Researcher: The target is a four-helix bundle protein from a Halobacteriovoraceae bacterium.

Target sequence: MSKKFRTLDLSIEQYQAIKKLKLKGEIRSQIERAALSVCLNLQEGNAKLTQKERRRFFNIAYASQCEVQLVLKLENIADLEELANSVGGHCYRLQHRTQGH

Starting nanobody, numbered sequentially along the chain: QVQLVESGGGLVQAGDSLRLSCAASGLTLSDGVSGWFRQAPGREREFVASIMGNGGTLYGTDSVKGRFAISRDNAKNTMYLQMNSLKPEDTAVYYCAAFLYRGGKGWQEYWGQGTQVTVSS

Modeller: All structures and binding effects here are model predictions, and experiments might show something different.

Researcher: What happens with M52H in the nanobody's CDR2 and Y101F in its CDR3?

Modeller: This candidate scores above the starting design and becomes the current lead, with both mutations. Met52 only rested against the target's Glu67, whereas His52 also hydrogen-bonds to it. Without its hydroxyl, Phe101 gives up hydrogen bonds to the target's Gln69 and the backbone of Ala84. It keeps its backbone bond to Tyr62, still lies against Tyr62, Gln69, Gly88, Gly89 and Tyr92, and adds Asn85. Either mutation could account for the gain.

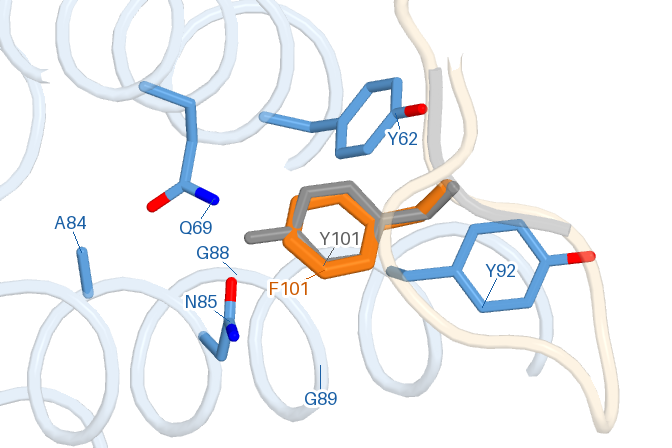
Y101F beside the target's Tyr62, Gln69, Ala84 and Tyr92, with the old side chain gray, the new one orange and target residues blue. In every panel, a dashed line is a polar contact in that particular model; a bond that most other predictions lack is treated as absent in the text.

Researcher: What about F101L with E109Q, both in CDR3?

Modeller: Predicted binding is sharply reduced, and the nanobody has no reliable placement. The pair removes the ring at 101 and the charge behind Glu109's salt bridge to the target's Lys73. Either loss could matter.

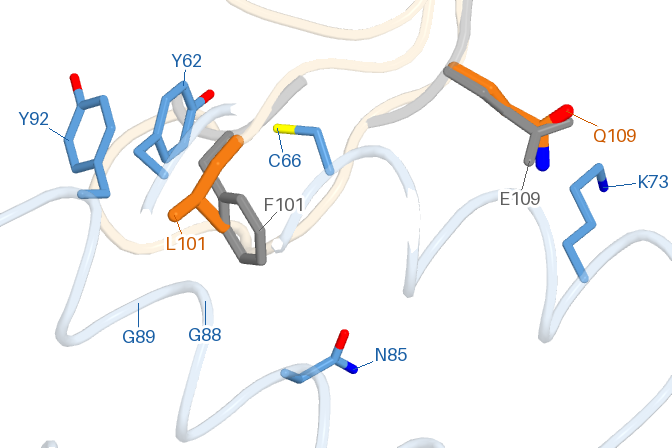
F101L and E109Q laid onto the earlier design's pose, with the target's Tyr62, Lys73 and Tyr92.

Researcher: And F101L alone?

Modeller: It also scores far below the current lead, again with an uncertain pose, so this mutation is damaging by itself. Leucine is hydrophobic, but probably cannot replace a flat ring lying over the target's Gly88 and Gly89, where the absence of side chains exposes the helix backbone.

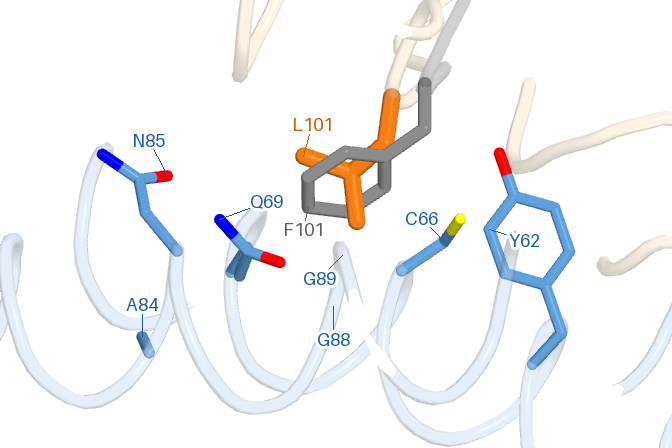
F101L with the target's Tyr62, Asn85, Gly88 and Gly89.

Researcher: How does S50N in CDR2 fare with R102F in CDR3?

Modeller: The pair is expected to hurt badly, and no dependable complex emerges. Ser50 only grazed the target's Leu70, and Arg102 its Tyr92. Such faint contacts don't explain the drop or show which mutation causes it.

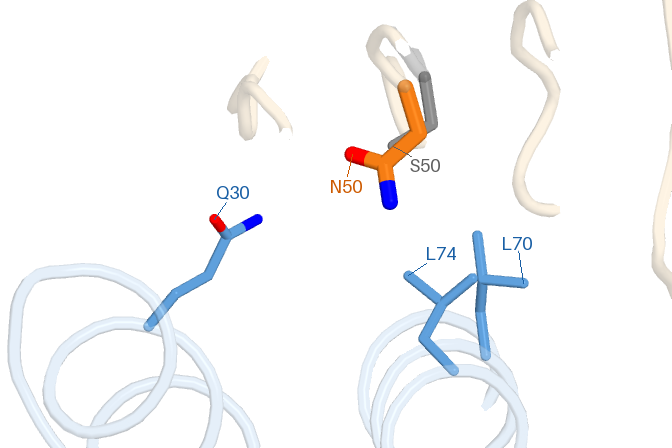
S50N with the target's Gln30, Leu70 and Leu74.

Researcher: What does L100V do in CDR3?

Modeller: It underperforms the current lead in silico. Leucine and valine both just brush the target's Tyr62, so the contacts offer no explanation. Valine branches closer to the backbone and might alter the loop's shape.

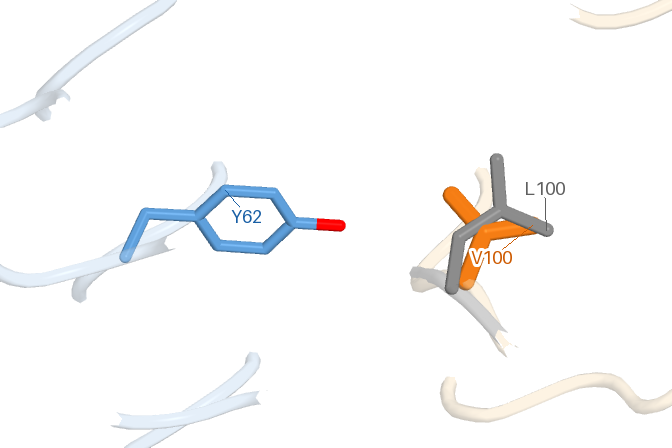
L100V beside the target's Tyr62.

Researcher: What about H52N in CDR2?

Modeller: Predicted binding is improved, and this candidate becomes the current lead. Asn52 keeps the hydrogen bond to the target's Glu67, while its close packing shifts from that residue to Ala63. A compact amide may fit this spot better than a ring while still donating a hydrogen bond to the carboxylate.

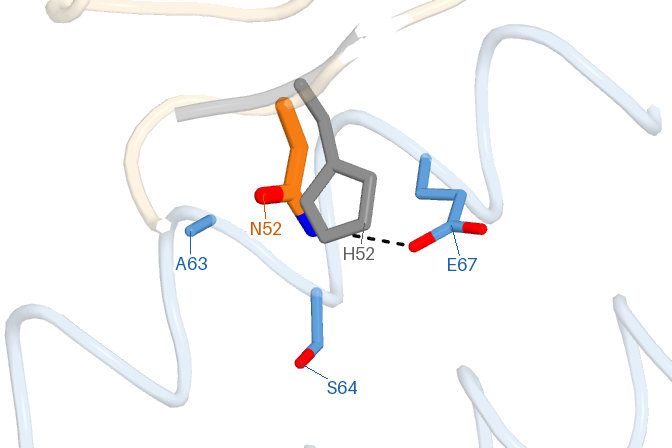
H52N with the target's Ala63, Ser64 and Glu67.

Researcher: And E109R in CDR3?

Modeller: That is expected to be a much weaker binder. Glu109's salt bridge with the target's Lys73 gives way to two positive charges close together, and the nanobody's Phe99 loses its contact with that lysine too. Repulsion is the likely cause.

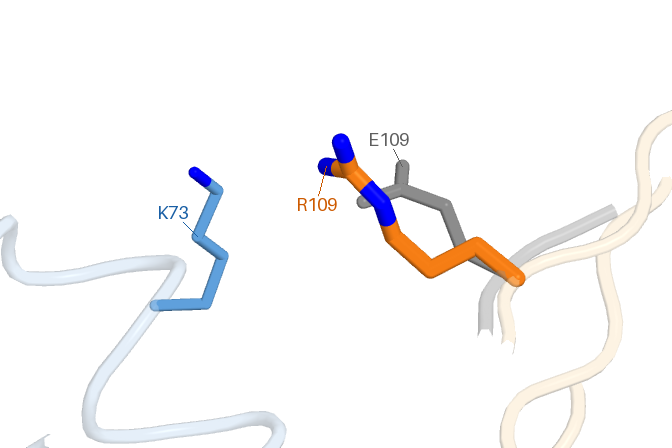
E109R beside the target's Lys73.

Researcher: How about N52V with G103I in CDR3?

Modeller: This candidate scores below the current lead. Val52 touches the target's Ala63 and Glu67 but cannot hydrogen-bond through its side chain. Ile103 leans on the target's Tyr92, without the backbone hydrogen bond that Gly103 made to it. Both positions trade a polar bond for packing, and either trade could be costly.

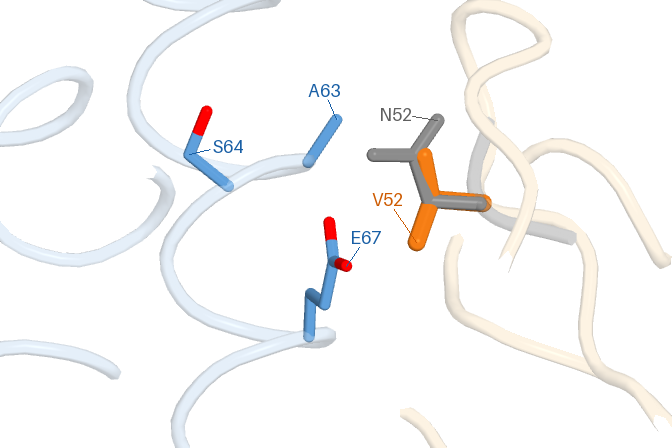
N52V with the target's Ala63, Ser64 and Glu67.

Researcher: What happens with N52F and F101Y?

Modeller: Predicted binding is greatly reduced. Phe52 rests on the target's Glu67, losing both the hydrogen bond to it and the Ala63 contact. Tyr101 hydrogen-bonds to the target's Gln69 and the backbone of Asn85, and the nanobody's Glu109 sits more snugly against Lys73. A bulky nonpolar ring beside a carboxylate is a plausible problem, though the tyrosine may contribute.

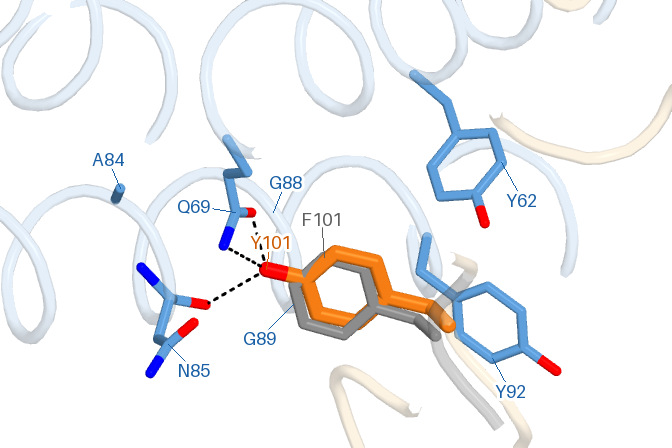
F101Y with the target's Tyr62, Gln69, Asn85 and Tyr92.

Researcher: And G53R in CDR2 with F101Y?

Modeller: It scores far below the current lead. Gly53 skimmed the target's Ala63, and Arg53 only skims that and Asn59. Here Tyr101 makes no side-chain hydrogen bond and loses contact with the target's Gln69 and Asn85, although the nanobody's Asn52 and Glu109 gain packing against Glu67 and Lys73, respectively. An unpartnered hydroxyl or the loss of glycine's flexibility could be responsible.

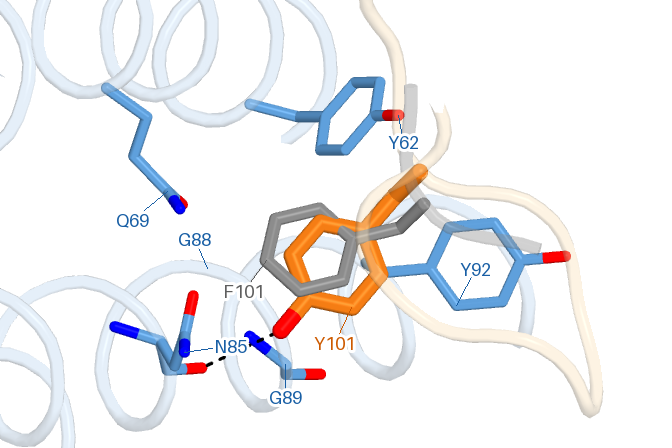
F101Y with the target's Tyr62, Gln69, Gly88 and Gly89.

Researcher: What does F101I do?

Modeller: It is expected to hurt severely. Ile101 keeps the backbone bond to the target's Tyr62 and picks up Gln65 and Cys66, but no longer reaches Asn85, Gly89 or Tyr92. The nanobody's Gly103 also loses its bond to Tyr92, while Trp107 gains contact with the target's Leu70. As with leucine, an aliphatic side chain seems unable to cover the patch the ring spans.

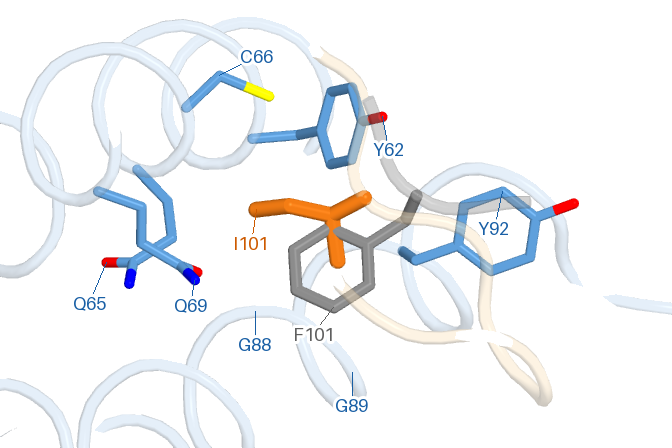
F101I with the target's Tyr62, Gln65, Cys66 and Tyr92.

Researcher: How does S50K fare with F99V in CDR3?

Modeller: The pair underperforms heavily in silico and leaves the pose unresolved. Phe99 lay against the target's Leu70 and Lys73, which valine may be too short to reach. Lys50 might also put a charge near the hydrophobic Leu70. Their effects can't be separated.

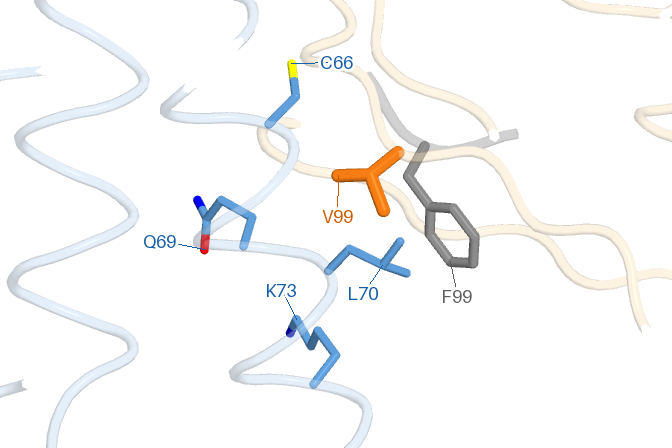
F99V with the target's Cys66, Gln69, Leu70 and Lys73.

Researcher: What about G32D in CDR1?

Modeller: Predicted binding is strongly reduced. Gly32 lightly touched the target's Tyr62 and Cys66, whereas Asp32 finds no lasting partner. The nanobody's Asp31 loses its backbone hydrogen bond to Tyr62, though Glu109 gains packing against Lys73. Glycine may be what lets this loop approach the helix closely.

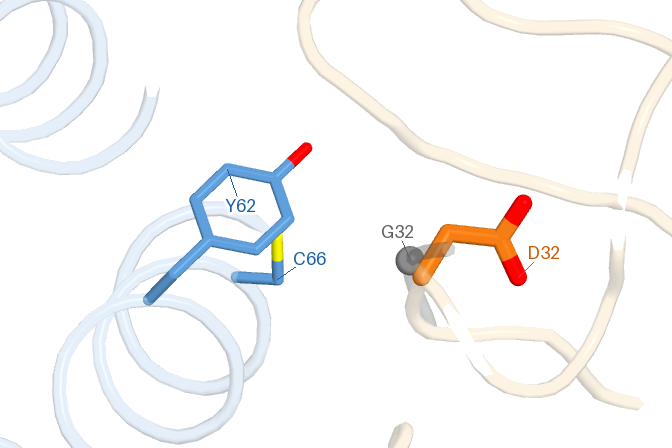
G32D with the target's Tyr62 and Cys66.

Researcher: And L58E in CDR2?

Modeller: This is expected to be a far weaker binder. Leu58 simply rested on the target's Gln30. Glu58 adds a hydrogen bond to Gln30, a salt bridge with Arg33 and contact with Glu67, but its charge sits near the target's Glu26 and Glu67. Repulsion and the cost of shedding water probably outweigh the new bonds.

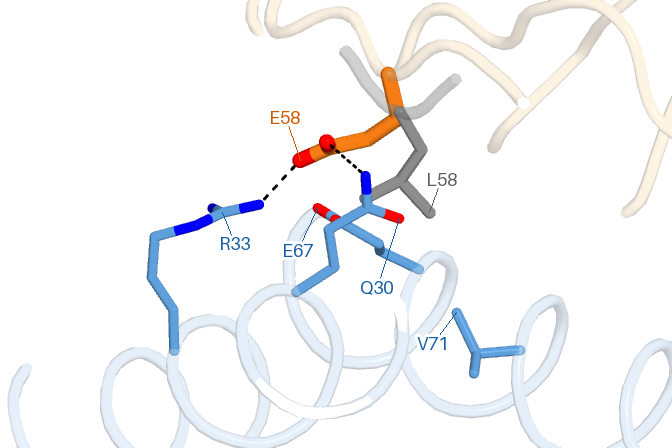
L58E with the target's Gln30, Arg33, Glu67 and Val71.

Researcher: What happens with G103L?

Modeller: Predicted binding is essentially unchanged, so the current lead keeps Gly103. Leu103 preserves the backbone hydrogen bond to the target's Tyr92 and adds no packing. This suggests the position can take a larger side chain when that bond survives.

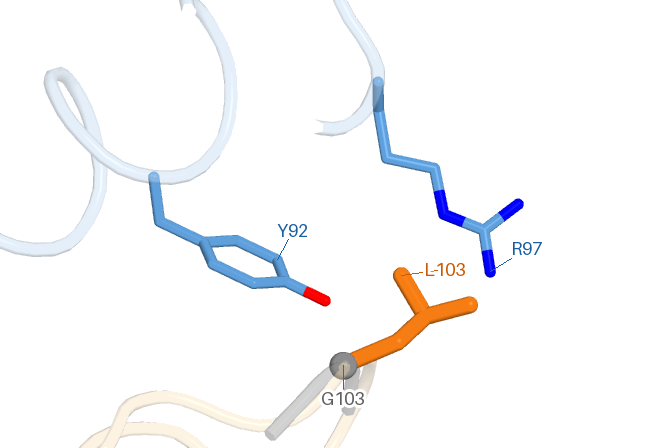
G103L with the target's Tyr92 and Arg97.

Researcher: How about F101Y with W107L in CDR3?

Modeller: That candidate scores far below the current lead. Tyr101 hydrogen-bonds to the target's Gln69 and the backbone of Asn85. Trp107 covered both Cys66 and Gln69 on the target, while Leu107 reaches only Gln69. The smaller surface may matter, but neither mutation is isolated.

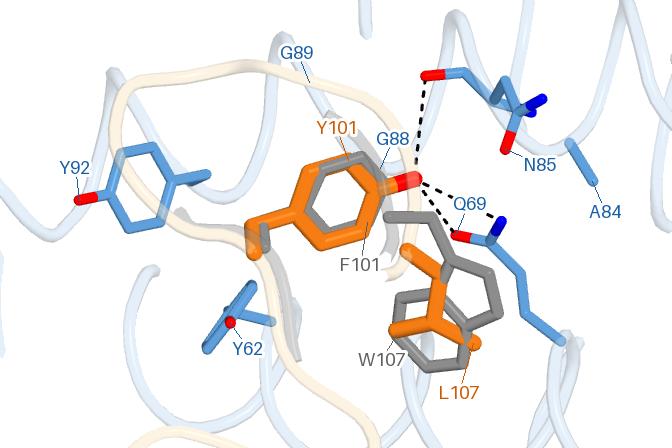
F101Y and W107L with the target's Tyr62, Gln69, Asn85 and Tyr92.

Researcher: And N52I with E109Q?

Modeller: Together they are expected to hurt a great deal. Ile52 touches the target's Ala63 and Glu67 without a hydrogen bond, and neutral Gln109 makes only glancing contact with Lys73 in place of the salt bridge. Both charged target residues lose a polar partner, and either loss could explain the result.

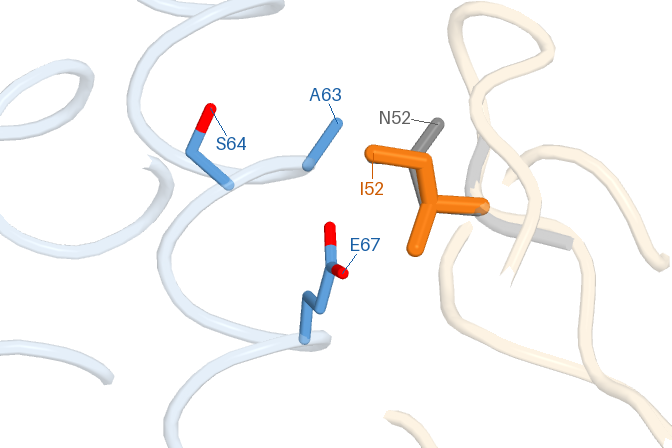
N52I with the target's Ala63, Ser64 and Glu67.

Researcher: What about N52Y with F101S?

Modeller: It underperforms by a wide margin in silico, with no trustworthy pose. Tyrosine may crowd the spot where Asn52 met the target's Ala63 and Glu67, and serine is probably too small to cover the patch under Phe101. The blame can't be divided.

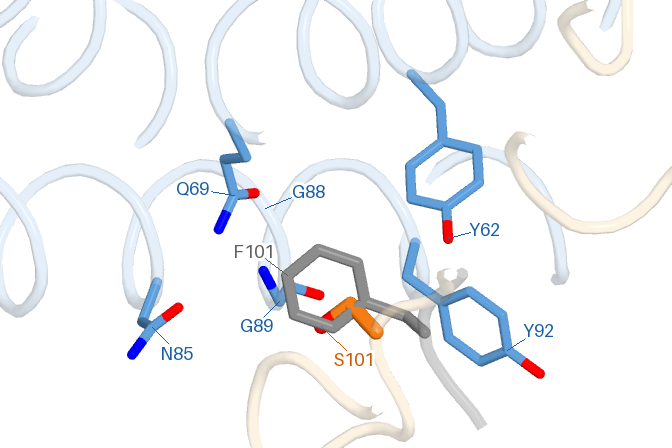
F101S with the target's Tyr62, Gly88, Gly89 and Tyr92.

Researcher: Which design is best overall?

Modeller: The current lead, which differs from the starting nanobody by M52N and Y101F. It scores far above the start, and its modelled interface is confident.

Final sequence: QVQLVESGGGLVQAGDSLRLSCAASGLTLSDGVSGWFRQAPGREREFVASINGNGGTLYGTDSVKGRFAISRDNAKNTMYLQMNSLKPEDTAVYYCAAFLFRGGKGWQEYWGQGTQVTVSS

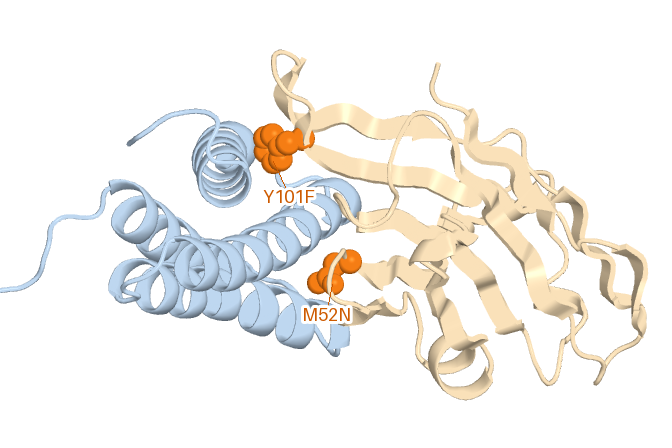
The final complex, with the target pale blue, the nanobody pale orange and side chains that differ from the start as orange spheres.

Researcher: What does this target want from a binder?

Modeller: The predictions favor an aromatic ring at nanobody position 101, spanning the target's Tyr62, Gly88, Gly89 and Tyr92. Phenylalanine is in the best design, though it is never compared with tyrosine in isolation. They also favor a compact hydrogen-bond donor at 52 facing the target's Glu67, and a negative charge at 109 facing its Lys73.

Around these, the modelled interface uses the nanobody's Val33, Phe37, Phe47, Phe99 and Trp107 to cover the target's Cys66, Leu70 and Leu74. The nanobody's Lys65 pairs with the target's Glu26, and the backbone at 31, 101 and 103 bonds to the two target tyrosines. The predictions favor keeping Gly32, Leu58 and Leu100, and avoiding aliphatic residues at 101, a positive charge at 109, and acidic residues at 32 or 58.